Interviewer: A tryptophan sits on a strand of our target, a YdhG-like domain-containing protein from Micrococcales, with other aromatic side chains and a serine-rich loop nearby. The target reads: MTSTVDLYLDNLPDPWSRHTAEAVIIMIRESGALGEFIKWGSPYFSVNGRAVVKIHAAHDWIDVFFYRGSELRDPNELLGSEGKSSMRRVQIFRDQSVPDGVQDLIHQAIVHAERSGHSRDHE

The starting minibinder, our first template, reads: MILKIVEKLLKKLLKSGAAGKSVTYETENGVEFLLSVQMSGKYIHFSFYNEKSEDLRVFDYEVKNEKELQKAVENFAARVEKAVKEEEQ

Backbone model:
Amino acid sequence: MTSTVDLYLDNLPDPWSRHTAEAVIIMIRESGALGEFIKWGSPYFSVNGRAVVKIHAAHDWIDVFFYRGSELRDPNELLGSEGKSSMRRVQIFRDQSVPDGVQDLIHQAIVHAERSGHSRDHE
Amino acid sequence: MILKIVEKLLKKLLKSGAAGKSVTYETENGVEFLLSVQMSGKYIHFSFYNEKSEDLRVFDYEVKNEKELQKAVENFAARVEKAVKEEEQ
Repeated sequence: MTSTVDLYLDNLPDPWSRHTAEAVIIMIRESGALGEFIKWGSPYFSVNGRAVVKIHAAHDWIDVFFYRGSELRDPNELLGSEGKSSMRRVQIFRDQSVPDGVQDLIHQAIVHAERSGHSRDHE
Repeated sequence: MILKIVEKLLKKLLKSGAAGKSVTYETENGVEFLLSVQMSGKYIHFSFYNEKSEDLRVFDYEVKNEKELQKAVENFAARVEKAVKEEEQ
């Protein structure tokens, strides 16, 4: 346990929330070398200073926020619609496991952020 | 003004029976905020996402009665108003 994200996981009191959030974080770490932070009390992941994913563990569900979720291919229809927003989320409710396809969404999000970082002036 | 928008968003959620609802609020200078509410039993979270700055904040509340729910609504609305004012400066 050497990162602030690992400390966040250790401090989640509910075993389901901890195990489910951990599973998603493992998928993120396996998909690339991301910056890991705690922002506003929740894990935040970035590539080249660009937001990729944020996790929020609520009591009865986990949110996996995709900052550019509107750009992702989503054949399993895991992302809800947020209208015009680029933001999308996968919700994982209590008594569910991480749905099939979340790792693919994470991989796509990382690739998009890596490519967009070269063309953006945010840096 | 933000308070009425958040109250309306929550009322829509409660009438629909959905797990969550969202609405876009546009500031005077054209910045879009995505305001969201999610609810399960006594647990509610509100979020706002600033489409320009990519600032995403989530606020969790455990509400046991209508007074606590209204306080949660007011608290979230105040946080949105602060973020909107900072954006408009």

How do they meet?

Designer: Binder strands lie across that tryptophan, W61, and the target's F65 and Y67, reaching its loop from E82 to M87. The structures and all effects on binding are computed, not measured.

Interviewer: What does the binder substitution S40→D do? This strand serine hydrogen-bonds to target D60 and touches W61.

Designer: Binding is predicted to stay about the same. The aspartate still touches W61 but puts like charges together at target D60, apparently at little net cost.

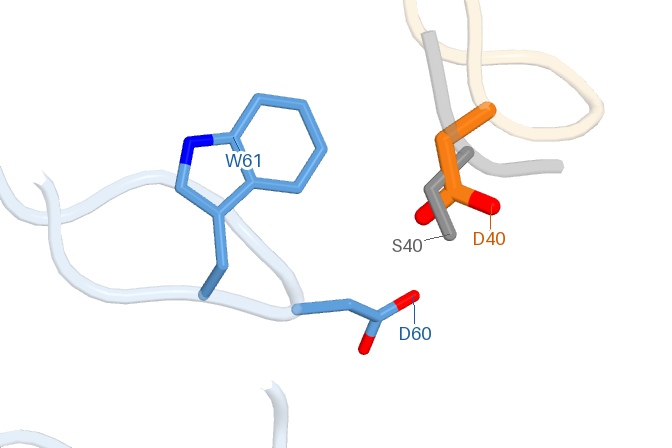
S40→D beside target D60 and W61, with the old side chain gray, the new orange and target residues blue. Dashes in these pictures mark polar contacts in a single prediction; the discussion ignores those that don't recur across predictions.

Interviewer: And L56→T? The strand leucine rests against target K54, F65 and Y67.

Designer: That is predicted to weaken binding greatly. Threonine keeps K54 and hydrogen-bonds to Y67 but loses F65. It is probably too small and polar to cover the aromatic patch.

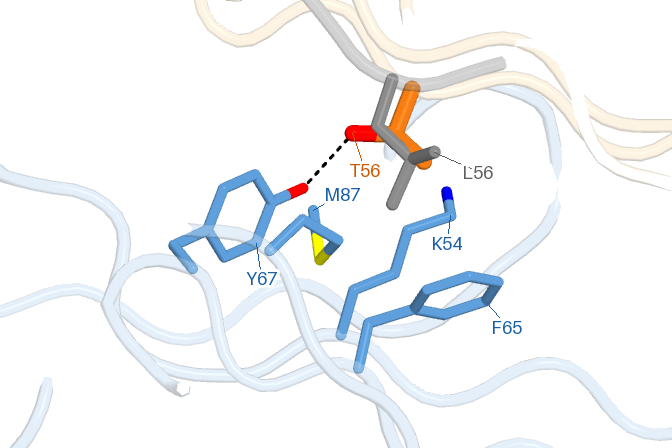
L56→T with target K54, F65, Y67 and M87.

Interviewer: What about Q38→V + S40→P, on one strand? Q38 touches target W61 and R89 and hydrogen-bonds to Q91, while S40 bonds to target D60.

Designer: This mutant is expected to be a far weaker binder. The pose shifts, valine meets target W61 and F93, and proline finds no lasting partner. Lost hydrogen bonds or proline's poor fit in strands could be responsible.

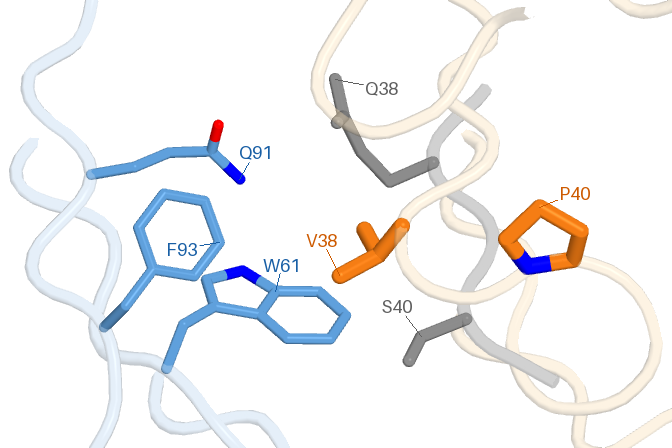
Q38→V + S40→P near target W61, Q91 and F93, with the old binder overlaid on the new pose.

Interviewer: In a binder loop, E51 nestles against target S85, hydrogen-bonding to it and the S86 backbone. What of E51→Q?

Designer: It is predicted to diminish binding. Glutamine keeps those bonds but sits less snugly against S85. A neutral amide may accept hydrogen bonds less strongly than a carboxylate.

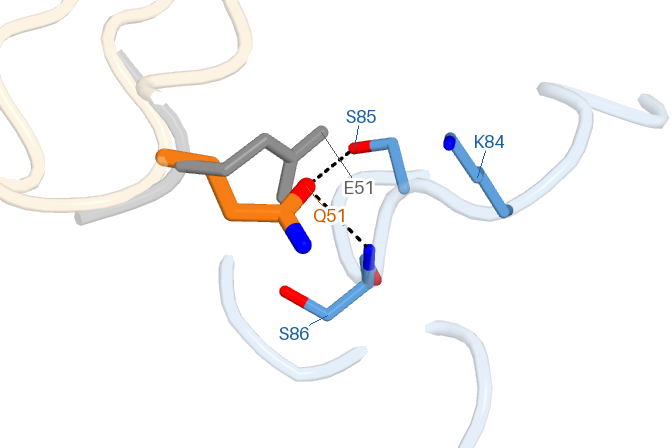
E51→Q with target K84, S85 and S86.

Interviewer: How does L34→F fare? This strand leucine touches target E82, S85 and M87.

Designer: It is predicted to strengthen binding, and becomes the template. Phenylalanine lies against target K84 and S85, and binder Y49 now reaches S85 too. The broad ring may fit this loop better, although some contacts elsewhere disappear.

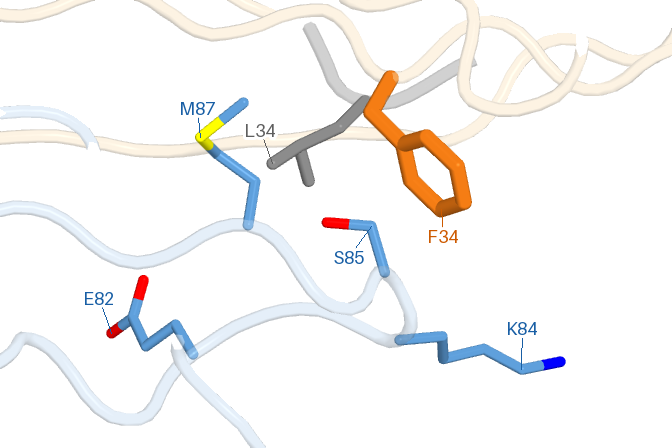
L34→F with target E82, K84, S85 and M87.

Interviewer: Take Y49→F + V58→T, on neighbouring strands. Y49 touches target Y67, S85 and M87, and V58 touches H56 and F65.

Designer: Predicted binding weakens sharply. Phenylalanine loses S85, while threonine keeps valine's partners. This mutant alone cannot tell us which substitution matters.

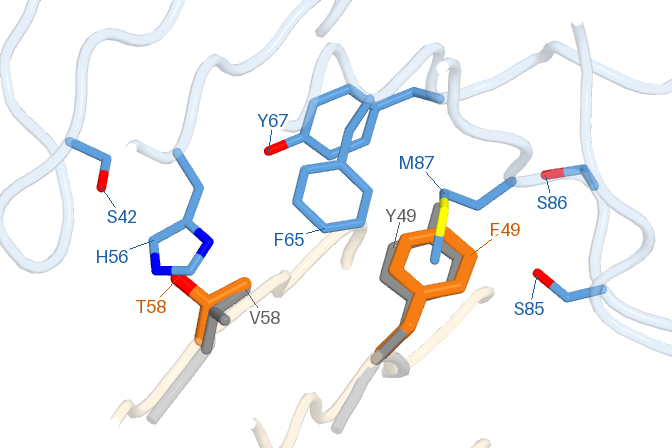
Y49→F + V58→T with target H56, F65, Y67, S85 and M87.

Interviewer: Then V58→T alone, at that contact with target H56 and F65?

Designer: Again we expect a much weaker binder, so this substitution suffices and the effect of Y49→F stays unknown. The partners are unchanged. Threonine has nearly valine's shape, so the likely cost is burying a hydroxyl against the rings.

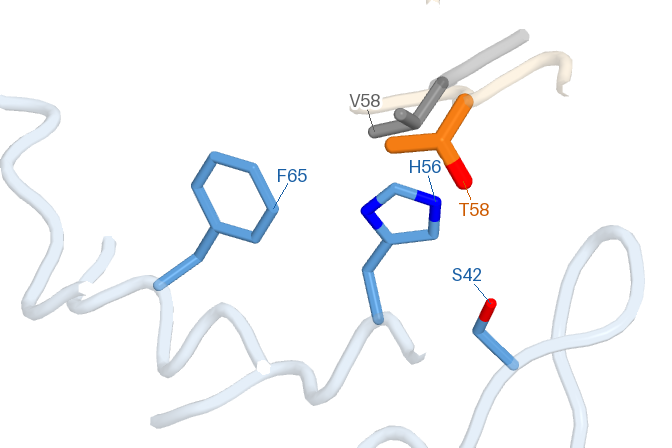
V58→T with target S42, H56 and F65.

Interviewer: What happens with F34→K + S40→R? F34 lies against target K84 and S85, and S40 bonds to target D60.

Designer: Together they are predicted to diminish binding. Lysine forms a salt bridge with target E82, and arginine reaches W61 and F93. These gains may not repay the lost ring and hydrogen bond, but the substitutions cannot be judged separately.

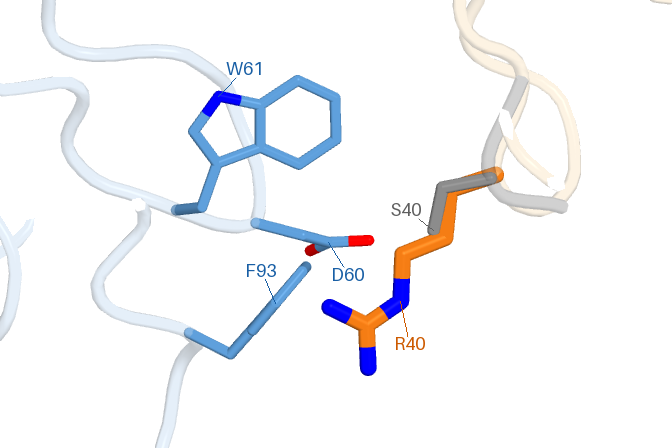
S40→R with target D60, W61 and F93.

Interviewer: And H45→S, where a strand histidine leans on target W61?

Designer: This is expected to be a stronger binder, and is the new template. Serine still touches W61, while binder S36 regains a hydrogen bond to target R89. Perhaps the smaller side chain lets the strands settle closer.

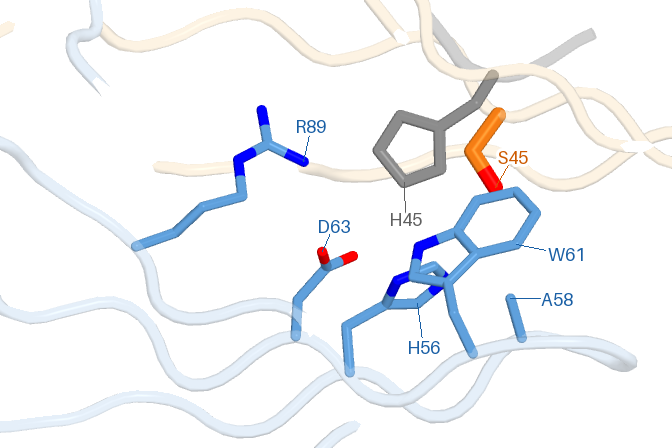
H45→S with target H56, A58, W61, D63 and R89.

Interviewer: How about E32→D + S36→L, along one strand? E32 forms a salt bridge with target K84, and S36 has that bond to R89.

Designer: The pair is predicted to boost binding, so both enter the template. Aspartate keeps the bridge, and leucine lies against target F65 and R89. Extra nonpolar cover is a plausible reason, though neither substitution appears alone.

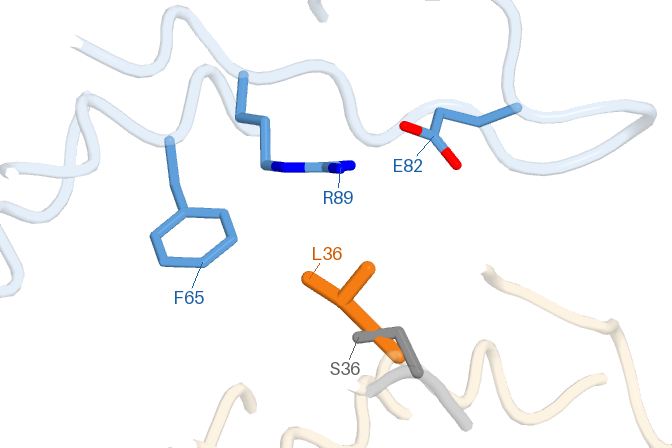
S36→L with target F65, E82 and R89.

Interviewer: Consider E26→L + R57→K, both in strands. E26 only grazes target K84, and R57 rests on target W40.

Designer: A large loss of binding is predicted. Leucine has no stable partner, lysine stays on W40, and contacts shift along the binder's first strand. Arginine may stack better on tryptophan, but the contacts do not single out a cause.

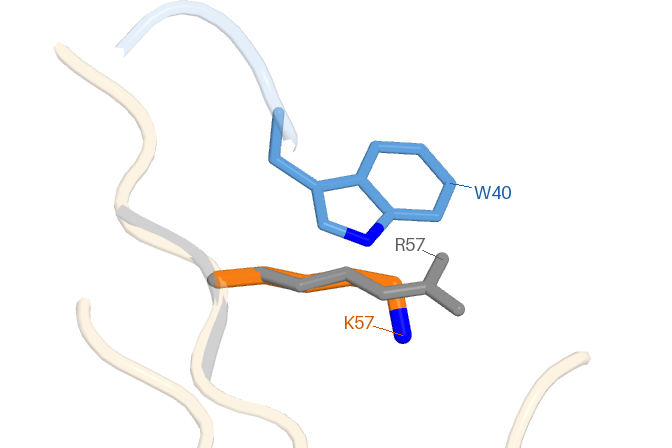
R57→K with target W40.

Interviewer: What does E51→K do? In this template, the glutamate hydrogen-bonds to both target S85 and S86.

Designer: It is predicted to weaken binding. Lysine makes no persistent contact, and binder D32 loses its bridge to target K84. An amine cannot accept hydrogen bonds as the carboxylate does, which probably matters here.

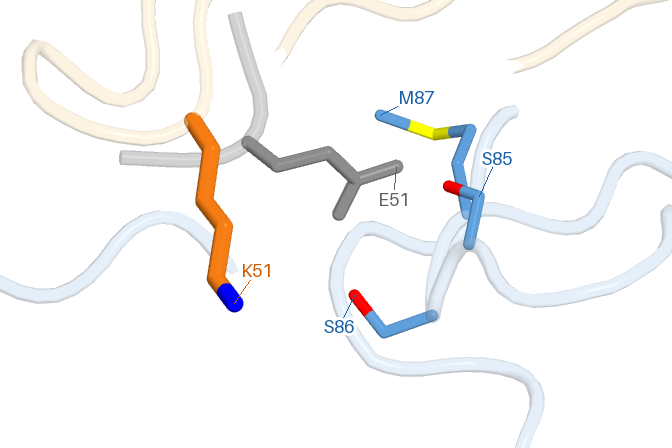
E51→K with target S85, S86 and M87.

Interviewer: And G20→Y, where a strand glycine just brushes target R89?

Designer: The expectation is a weaker binder. Tyrosine lies against R89, but binder T24 and F34 lose contact with target K84 and E82, respectively. The added bulk may nudge the binder away from that loop.

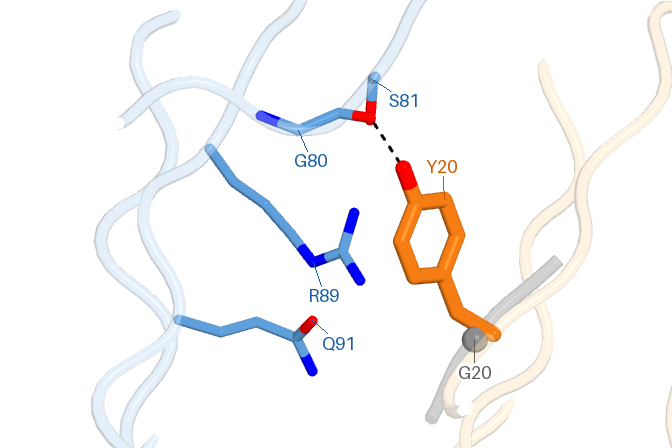
G20→Y with target G80, S81, R89 and Q91.

Interviewer: What about E51→H, replacing the glutamate bonded to target S85 and S86?

Designer: Predicted binding diminishes. Histidine touches S85 without those hydrogen bonds, suggesting that polarity alone is not enough.

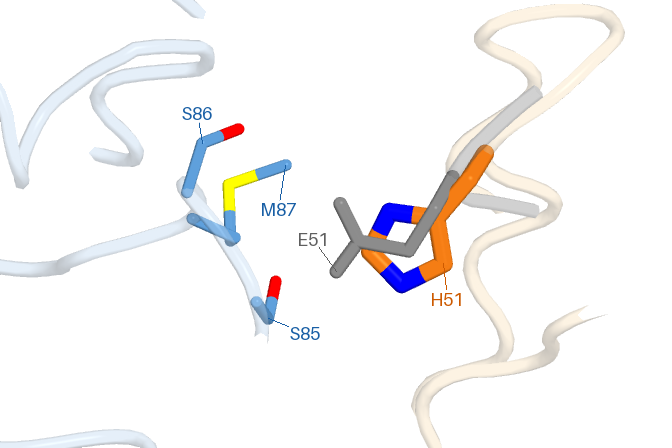
E51→H with target S85, S86 and M87.

Interviewer: How does L56→F compare? The leucine now touches target K54, F65, Y67 and M87.

Designer: Binding is predicted to be essentially unchanged, so leucine stays. Phenylalanine keeps the same partners. Set beside threonine, this suggests the patch needs a sizeable hydrophobic group, aromatic or not.

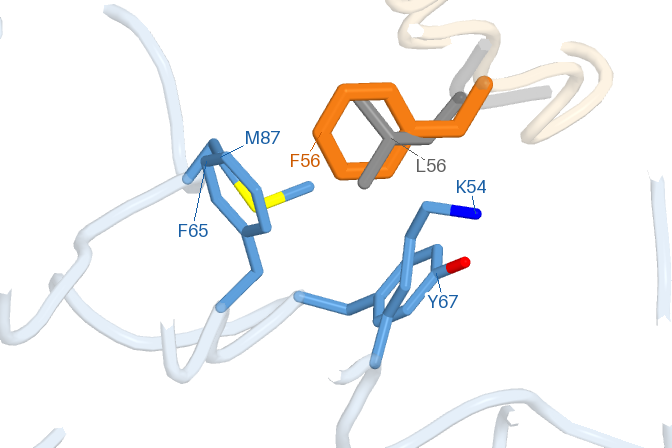
L56→F with target K54, F65, Y67 and M87.

Interviewer: And E51→L, at the hydrogen bonds to target S85 and S86?

Designer: Leucine is expected to make a weaker binder. It touches S85, but its side chain cannot hydrogen-bond. Glutamine, lysine, histidine and leucine all lack glutamate's negative charge, which may be what this loop prefers.

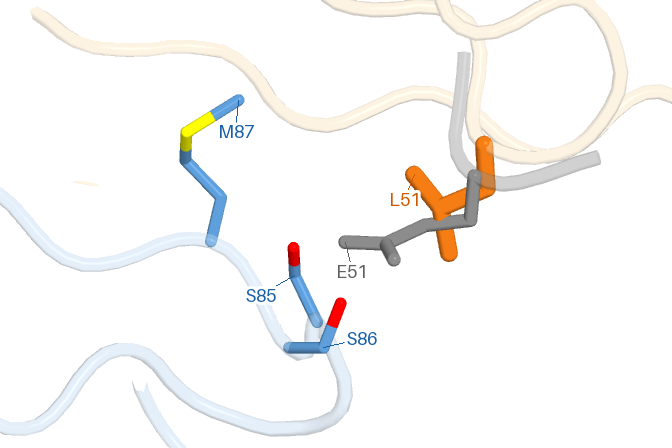
E51→L with target S85, S86 and M87.

Interviewer: Which design is best overall?

Designer: The one carrying E32→D + L34→F + S36→L + H45→S. It is expected to be a far stronger binder than the start, and its interface is confidently predicted. It reads: MILKIVEKLLKKLLKSGAAGKSVTYETENGVDFFLLVQMSGKYISFSFYNEKSEDLRVFDYEVKNEKELQKAVENFAARVEKAVKEEEQ

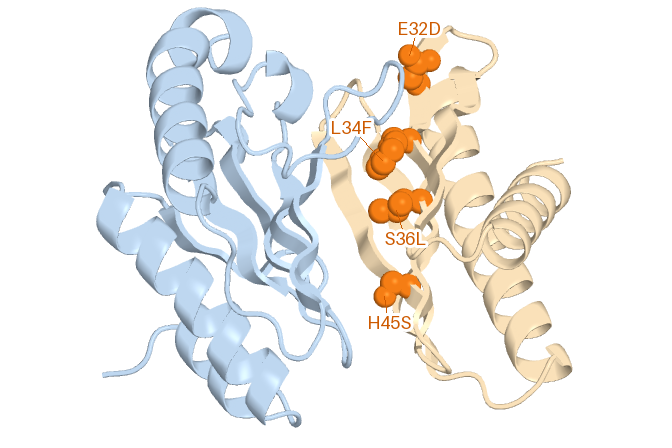
The final complex, with the target pale blue, the binder pale orange and side chains that differ from the start as orange spheres.

Interviewer: So what does this target want from a binder?

Designer: The predictions favor nonpolar cover over target H56, F65 and Y67, from valine at binder position 58 and leucine or phenylalanine at 56. At the target's loop, they favor phenylalanine at binder 34 and glutamate at 51, bonded to the serines. Beside target W61, a small serine is preferred at binder 45.

Leucine at binder 36 and aspartate at 32 are supported only as a pair. Binder Q38, S40, Y49 and R57 also carry contacts, but whether they are needed is unresolved. The predictions argue against threonine at binder 56 or 58, tyrosine's bulk at 20, and giving up the carboxylate at 51.